The starting design is a 73-residue minibinder that lays two helices against a largely helical surface of its target, an ArsR family transcriptional regulator from Chloracidobacterium.

Target sequence: MASPCSNQHQPTEREVLAAPLAWRVADIFKALGDPTRVKIIALLDAGEMCVGEMCLTLGMSQPAISSQLRLLRTLGIVSVRREGKHAYYRLADEHVRHLFHQGLAHARHDIIHDDA

Starting binder sequence: SNLEEKPPEENNAEEVTMLLDELEEKMEDKKTMKELDRANVKFITAKEAGDPLAEKYKVDLVKDVQYYLKLLN

Structure prediction before any mutation:
């Protein structure tokens, strides 16, 4: 029996997303697919925070927070500025903020229906 | 020694991050540092996905970071 995707089809003439960009976008979504990192992003949406404040707020050790922040910084999701001995983290741009808010809004839709 | 209470597998990302932090303080080559940071993303995301290659990615990354740390000391 022939496969479901018959060899009578032709490859599309539409542009295919370039592989390097597809991998970078996938990495961003993998980073966002973690509850701890989502909590960090939510905190930074409200404003800049230093590492110590995030540790106290989330009940996490400094090595654990630092590991998460380094991954997020590498992917351009957060940025850091240094002032004296303190490092202050923030969301890198409005694209990241918008993406987070869309995910949050969608998730809240399901919760509101359950509460009704 | 610094024997952790947590299983070694849960602390692996923290240990690699500590090495990367130390190297970043000494490393002048920003291109190489970016490459090591991307290897760290590859390691962590593979580990979270349960990819059996995650351990290889970690070992390769740690070897590279330690090489540069020795070179710069």
């Amino acid at each position: 029996m022939a496969s479901p995707c018959s060899n009578q089809h032709q490859p599309t003439e539409r542009e295919v997303l370039a592989a390097p960009l597809a991998w970078r976008v996938a990495d961003i979504f993998k980073a966002l697919g973690d509850p701890t990192r989502v909590k960090i992003i939510a905190l930074l949406d409200a404003g800049e925070m230093c590492v110590g404040e995030m540790c106290l707020t989330l009940g996490m050790s400094q090595p654990a927070i630092s590991s998460q922040l380094r991954l997020l910084r590498t992917l351009g999701i957060v940025s850091v500025r240094r002032e004296g001995k303190h490092a202050y983290y923030r969301l890198a741009d409005e694209h990241v903020r918008h993406l987070f808010h869309q995910g949050l809004a969608h998730a809240r839709h399901d919760i509101i229906h359950d509460d009704a | 020694s610094n024997l952790e209470e947590k299983p070694p597998e849960e602390n692996n990302a923290e240990e690699v991050t500590m090495l990367l932090d130390e190297l970043e303080e000494k490393m002048e080559d920003k291109k190489t540092m970016k490459e090591l940071d991307r290897a760290n993303v590859k390691f962590i995301t593979a580990k979270e996905a349960g990819d059996p290659l995650a351990e290889k990615y970690k070992v390769d990354l740690v070897k590279d970071v330690q090489y540069y740390l020795k070179l710069l000391n």

On the binder's first helix, Glu14 rests against target Pro63 and Ala64, and Thr17 hydrogen-bonds to target Ser67. Binder Thr17 and Leu20 lie against target Arg70, which forms salt bridges with binder Asp21, Glu24 and, from the second helix, Asp37. Further along that second helix, Val41, Ile44 and Thr45 meet a patch made of target Lys30, Leu71, Thr74 and Leu75, while binder Glu48 pairs with target Arg37.

All structures and binding changes here come from a computational model that evaluates predicted interfaces, not from measurement.

## Trial 1: Positions 14 and 24

Changing binder glutamate 14 to alanine and glutamate 24 to valine sharply decreases predicted affinity. Both sit on the first helix. Ala14 still meets target Pro63 but loses Ala64, and Val24 only grazes target Arg70, where glutamate formed salt bridges with Arg70 and Arg73. Lost charge pairing is a plausible cause, although the two effects cannot be separated. The starting design is retained.

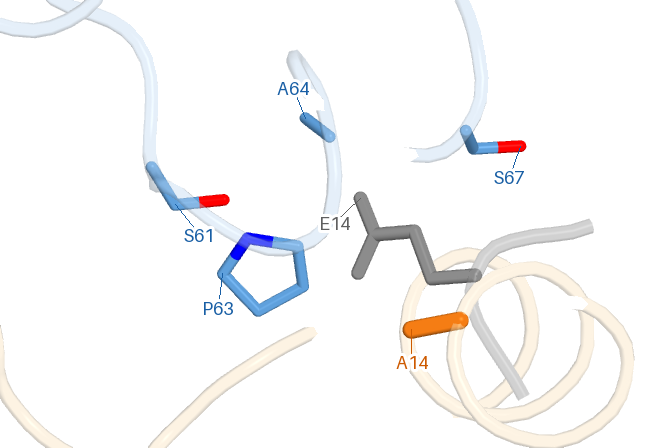
Binder glutamate 14 to alanine, with the old side chain in gray, the new one in orange, and target Ser61, Pro63, Ala64 and Ser67 in blue. The close-ups each come from a single predicted structure, whose polar contacts are dashed; the discussion ignores those that don't recur across predictions.

## Trial 2: Position 10

The substitution of binder glutamate 10 to glutamine leaves predicted affinity essentially unchanged. Neither side chain makes a lasting contact with the target from this early point in the first helix, so the charge seems to matter little here. The substitution is not kept.

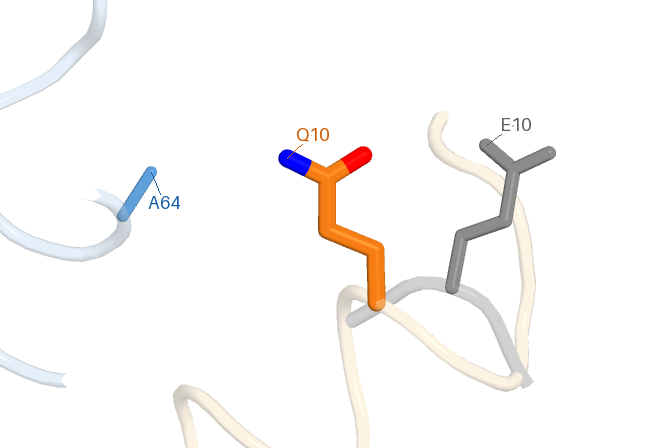
Binder glutamate 10 to glutamine, shown with target Ala64.

## Trial 3: Positions 14 and 41

Together, binder glutamate 14 to tyrosine and valine 41 to tryptophan are predicted to impair binding. Tyr14 keeps the contacts with target Pro63 and Ala64 and adds Ser67. On the second helix, Trp41 gives up target Thr74, retains Leu75, reaches Lys30, Ala31 and Leu71, and hydrogen-bonds to Asp27. Binder Arg38 also no longer lies near the like charge of target Arg24. These apparently favorable changes do not explain the outcome, and they show that a broader interface need not be predicted to bind better. The pair is dropped.

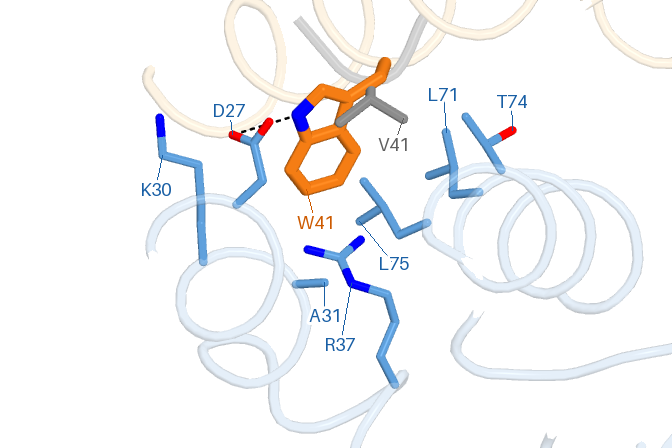
Binder valine 41 to tryptophan, with target Asp27, Lys30, Ala31, Arg37, Leu71, Thr74 and Leu75.

## Trial 4: Positions 14 and 37

With binder glutamate 14 changed to leucine and aspartate 37 to asparagine, predicted affinity decreases. Leu14 touches the same target residues as glutamate. Asn37 stays against target Thr74 but trades the salt bridge with Arg70 for a hydrogen bond, and binder Thr17 loses contact with that arginine. Removing two negative charges may weaken attraction to this arginine-rich surface. Neither substitution is carried forward.

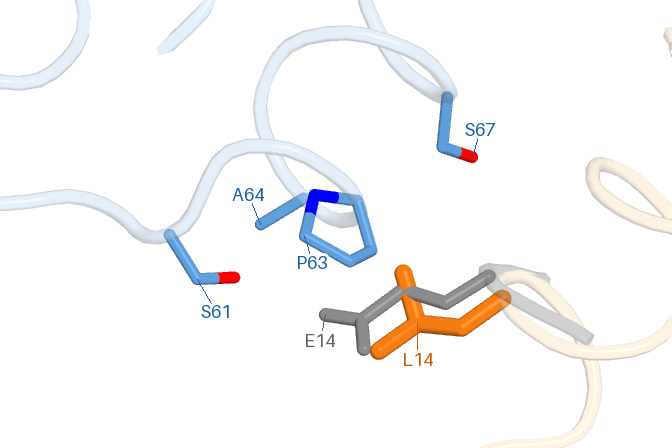
Binder glutamate 14 to leucine, with target Ser61, Pro63, Ala64 and Ser67.

## Trial 5: Positions 21 and 32

Binder aspartate 21 to glutamate, combined with threonine 32 to isoleucine, has little effect on predicted binding. The longer Glu21 loses the salt bridge and only brushes target Ser66 and Arg70, while position 32, on the second helix, has no stable target contact in either form. This suggests that the bridge from position 21 is dispensable. The starting design remains the best design so far.

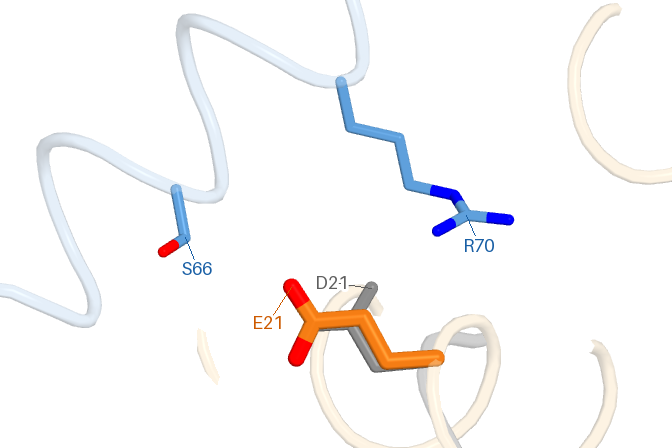
Binder aspartate 21 to glutamate, with target Ser66 and Arg70.

## Trial 6: Positions 13 and 37

Changing binder alanine 13 to isoleucine and aspartate 37 to glutamate is predicted to impair binding severely. Position 13, on the first helix, skims target Ser67 before and after. Glu37 keeps its contacts with target Arg70 and Thr74 and adds a salt bridge to Arg73, while binder Thr17 slips off Arg70. The longer acid may disturb the arrangement around that arginine, but the contacts do not account for so large a loss. The pair is discarded.

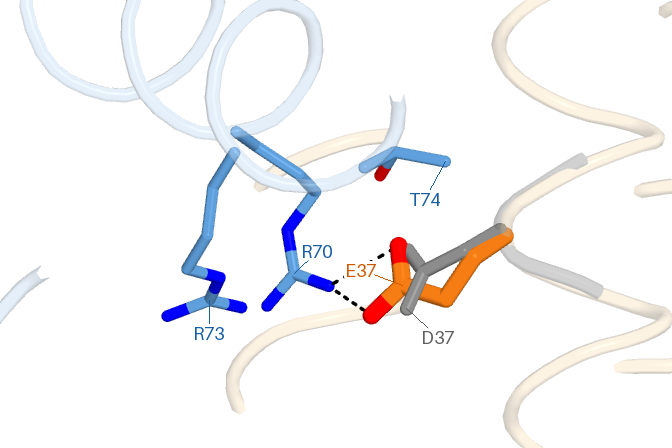
Binder aspartate 37 to glutamate, with target Arg70, Arg73 and Thr74.

## Trial 7: Position 20

When binder leucine 20 changes to isoleucine, predicted affinity decreases. Both isomers lie against target Arg70, so the contacts alone offer no explanation. Isoleucine branches closer to the backbone and is somewhat less favorable in helices, and either property could make it a poorer fit. Leucine stays.

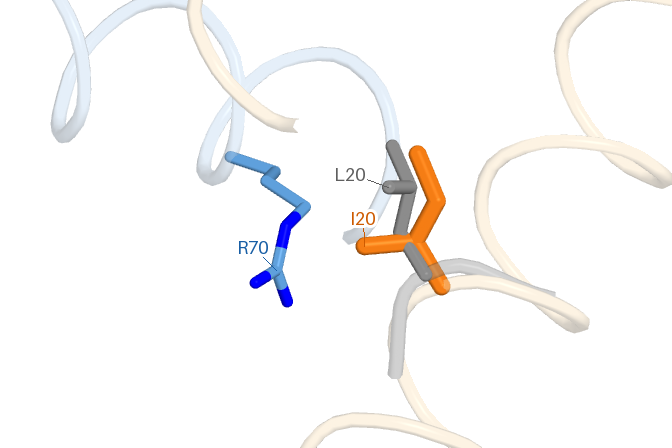
Binder leucine 20 to isoleucine, with target Arg70.

## Trial 8: Position 21

Changing binder aspartate 21 to glutamine makes no appreciable difference to predicted affinity. A hydrogen bond to target Arg70 replaces the salt bridge. As in trial 5, the bridge appears unnecessary, perhaps because binder Glu24 and Asp37 also supply that arginine with negative partners. The substitution is not adopted.

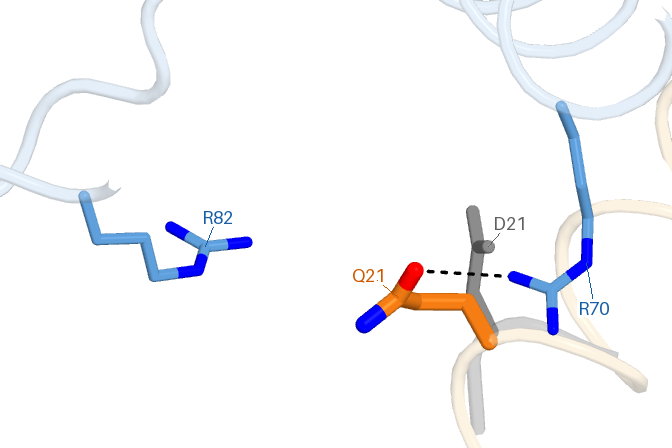
Binder aspartate 21 to glutamine, with target Arg70 and Arg82.

## Trial 9: Positions 20 and 41

Binder leucine 20 to phenylalanine and valine 41 to alanine together cause a large decrease in predicted affinity. Originally, Leu20 meets target Arg70, and Val41 meets target Thr74 and Leu75. The variant cannot be placed reliably on the target, so its contacts are unknown. Crowding by the ring and a gap left by alanine are both possible, and neither substitution is kept.

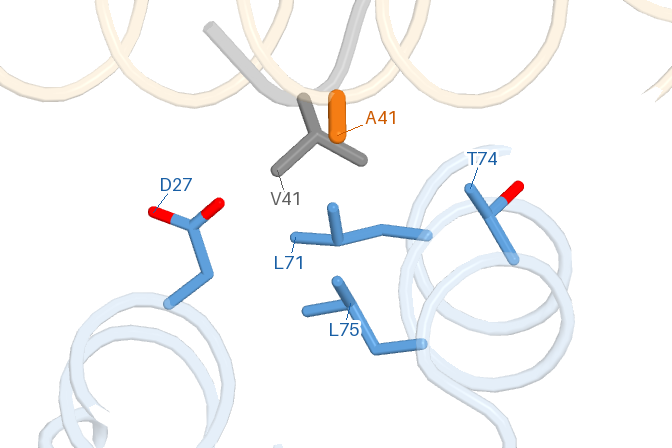
Binder valine 41 to alanine, with target Asp27, Leu71, Thr74 and Leu75.

## Trial 10: Position 14

On its own, binder glutamate 14 to lysine is predicted to impair binding. Lysine rests on target Pro63 and Ala64 just as glutamate does, which points to charge as a possible cause. A general preference for an acid facing this positively charged surface would also fit the alanine, tyrosine and leucine variants, though each of those came with a second substitution. Glutamate is retained.

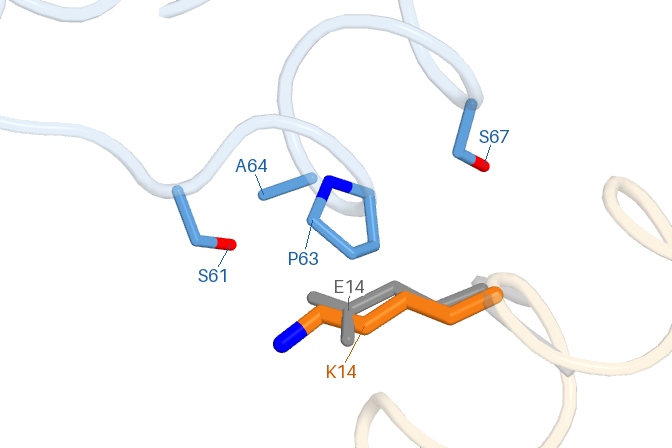
Binder glutamate 14 to lysine, with target Ser61, Pro63, Ala64 and Ser67.

## Trial 11: Positions 14 and 48

Shortening binder glutamate 14 to serine and glutamate 48 to aspartate decreases predicted affinity. Ser14 touches target Pro63 and hydrogen-bonds to its backbone, but loses Ala64. Asp48, like glutamate, pairs with target Arg37 while lying near the like charge of target Asp34. Lost reach and charge at position 14 would fit the earlier trials, but a cost at position 48 cannot be excluded. Both glutamates stay.

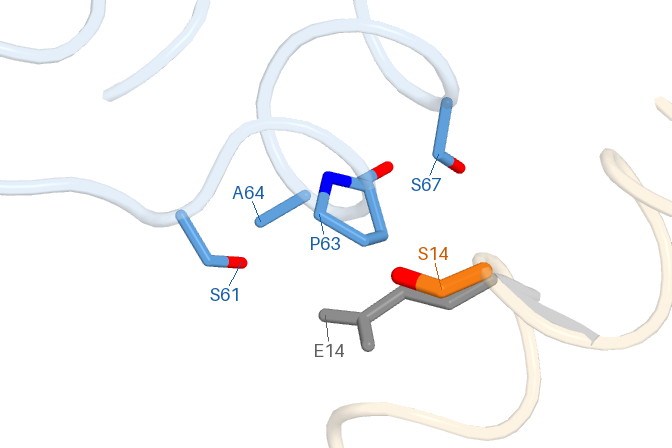
Binder glutamate 14 to serine, with target Ser61, Pro63, Ala64 and Ser67.

## Trial 12: Position 33

The substitution of binder methionine 33 to glutamate is predicted to impair binding. Met33, on the second helix, makes only glancing contact with target Arg70, and Glu33 makes no persistent target contact despite its complementary charge. Methionine may help support the binder's own helices, or another acid may be unwelcome among those already gathered nearby. The starting design is still the best design so far.

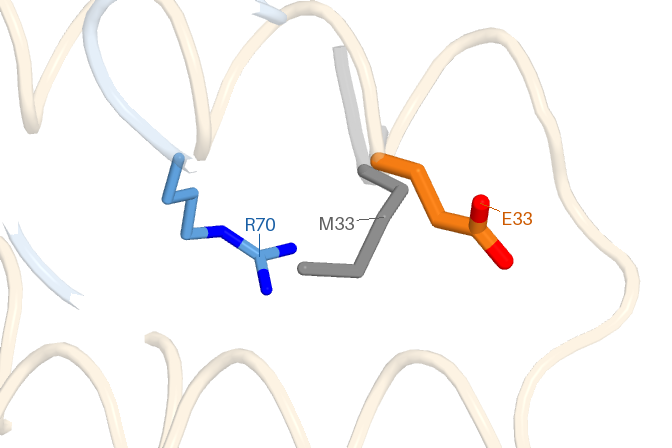
Binder methionine 33 to glutamate, with target Arg70.

## Trial 13: Positions 45 and 49

With binder threonine 45 changed to serine and alanine 49 to serine, predicted affinity holds about level. Thr45 lies against target Lys30, which the smaller serine scarcely reaches, and position 49, a turn further along the second helix, engages the target in neither form. The threonine contact therefore seems to contribute little. The pair is set aside.

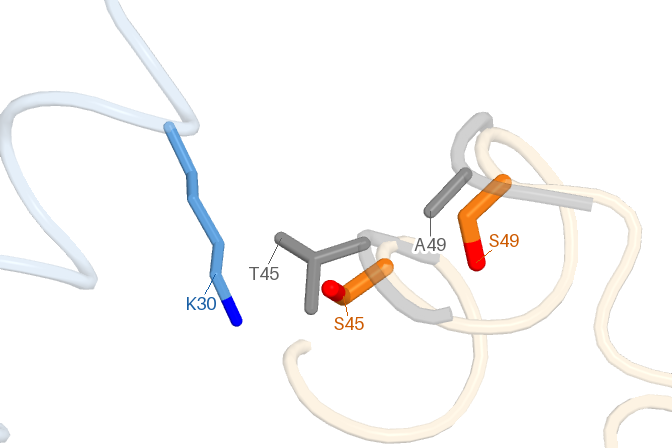
Binder threonine 45 to serine and alanine 49 to serine, with target Lys30.

## Trial 14: Positions 13 and 38

Changing binder alanine 13 to isoleucine and arginine 38 to methionine increases predicted affinity. Ile13, like alanine, only skims target Ser67. On the second helix, Arg38 sits near the like charge of target Arg24, whereas Met38 settles against target Thr74 and Leu75. Binder Lys34 gains a hydrogen bond to the backbone of target Thr74, and binder Thr17 loses its hydrogen bond to target Ser67.

Exchanging repulsion for nonpolar contact is a reasonable explanation, although neither substitution is tested alone. Both are carried forward in what is now the best design so far.

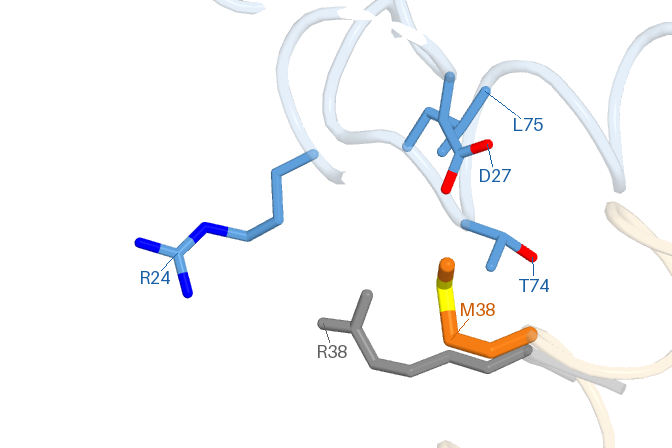
Binder arginine 38 to methionine, with target Arg24, Asp27, Thr74 and Leu75.

## Trial 15: Position 45

Binder threonine 45 to phenylalanine is predicted to improve binding over the best design so far. Threonine meets only target Lys30, while the ring also spreads across Asp27, Ala31, Leu71 and Leu75. Elsewhere, binder Glu14 gains a hydrogen bond to the backbone of target Ala64.

The ring probably buries nonpolar surface that neither threonine nor serine can reach, which would explain why those two behave alike. Trp41 reached the same target residues in trial 3, so the position from which a ring arrives may matter, though that trial also altered Glu14. Phe45 joins Ile13 and Met38 in the best design so far.

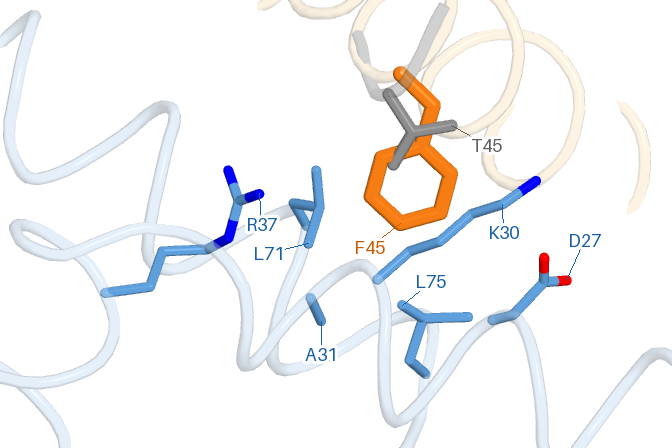
Binder threonine 45 to phenylalanine, with target Asp27, Lys30, Ala31, Arg37, Leu71 and Leu75.

## Trial 16: Positions 38 and 48

When binder methionine 38 changes to valine and glutamate 48 to tryptophan, predicted affinity decreases steeply. The shorter Val38 loses target Leu75 and hardly reaches Thr74. Trp48 lies against target Arg37 and Leu71, removing the like-charge approach to Asp34 but also the salt bridge to Arg37.

Other contacts shift too. Binder Asp37 gains a salt bridge to target Arg73, and binder Val41 takes over from Ile44 against target Leu71. Binder Phe45 loses target Ala31, and binder Glu14 loses its hydrogen bond to target Ala64. Poorer packing and the missing charge pair may both contribute. Neither substitution is kept.

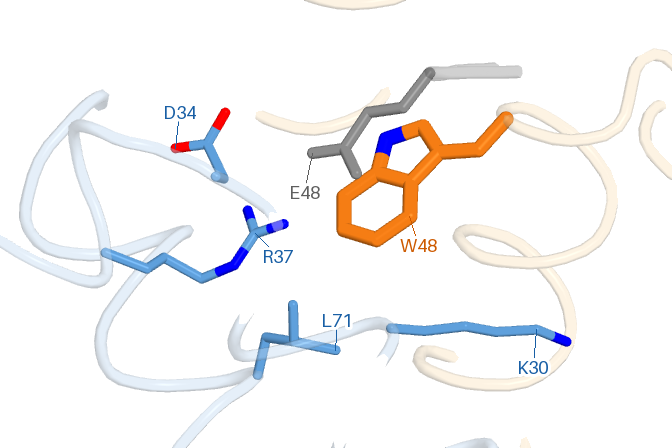
Binder glutamate 48 to tryptophan, with target Lys30, Asp34, Arg37 and Leu71.

## Trial 17: Position 7

Changing binder proline 7 to arginine leaves predicted binding about the same. This loop position holds no consistent contact with the target in either form. Binder Thr17 loses its contact with target Arg70 at no evident cost, which cautions against blaming that same loss for the outcomes of trials 4 and 6. Proline is retained.

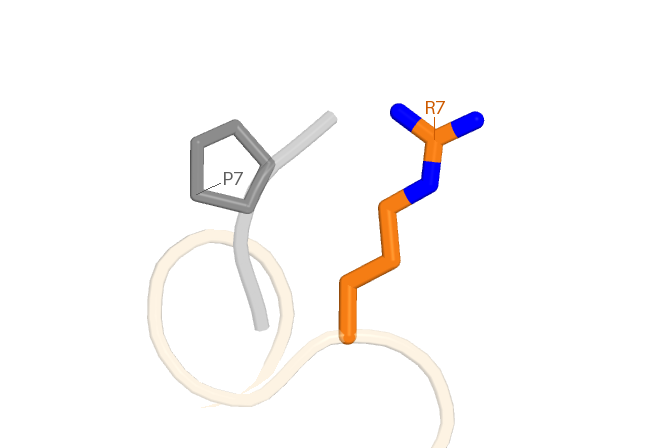
Binder proline 7 to arginine, with the old binder superimposed on the new pose and no target residue near enough to draw.

## Trial 18: Positions 8 and 31

Binder proline 8 to lysine, together with lysine 31 to glutamate, is predicted to be roughly neutral for binding. These positions, on the first and second helices respectively, form no lasting target contacts before or after, which probably explains their tolerance of altered charge. The pair is not carried forward.

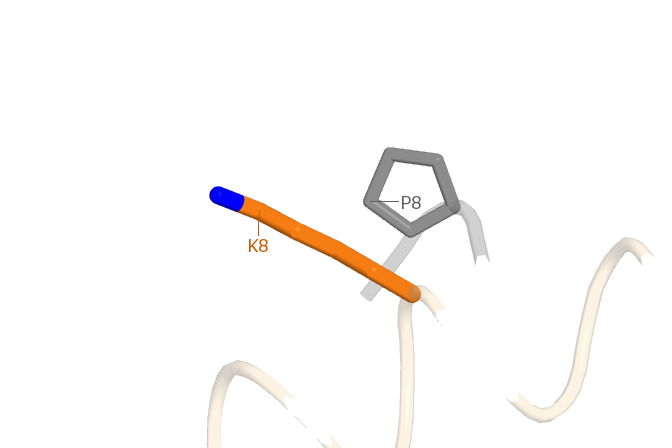
Binder proline 8 to lysine, with no target residue near enough to draw.

## The resulting design and what the target favors

The best design overall comes from trial 15. It carries alanine 13 to isoleucine, arginine 38 to methionine and threonine 45 to phenylalanine. Its predicted affinity exceeds that of the starting design, and its interface is modelled with confidence.

Final binder sequence: SNLEEKPPEENNIEEVTMLLDELEEKMEDKKTMKELDMANVKFIFAKEAGDPLAEKYKVDLVKDVQYYLKLLN

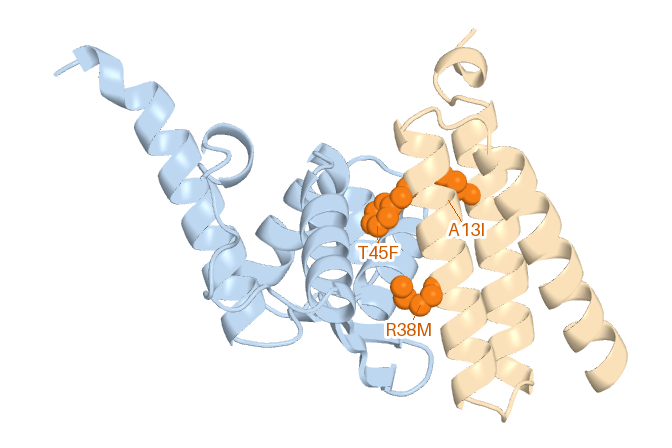
The whole final complex, with the target in pale blue, the binder in pale orange and the side chains that differ from the start as orange spheres.

The predictions favor a binder that serves two different parts of this target. Around target Arg70 and Arg73, they favor retaining binder Glu24 and Asp37 as salt-bridge partners, with leucine at position 20 and Thr17 alongside. Binder position 21 accepts aspartate, glutamate or glutamine. Over target Ala31, Leu71, Thr74 and Leu75, they favor a nonpolar face on the second helix: a long, flexible methionine at 38, a compact valine at 41, isoleucine at 44 and an aromatic phenylalanine at 45. Binder glutamates flank these regions, with Glu14 against target Pro63 and Ala64, and Glu48 paired with target Arg37. Binder Thr17 and Ile44 are never varied, so their roles rest on modelled contacts alone.

Single substitutions in the binder argue against lysine at 14, isoleucine at 20 and glutamate at 33. With less certainty, because the evidence comes from pairs, the predictions also disfavor removing the acids at 14, 24, 37 or 48, changing their length at 37 or 48, placing arginine or valine at 38, enlarging Leu20, and making position 41 much larger or smaller.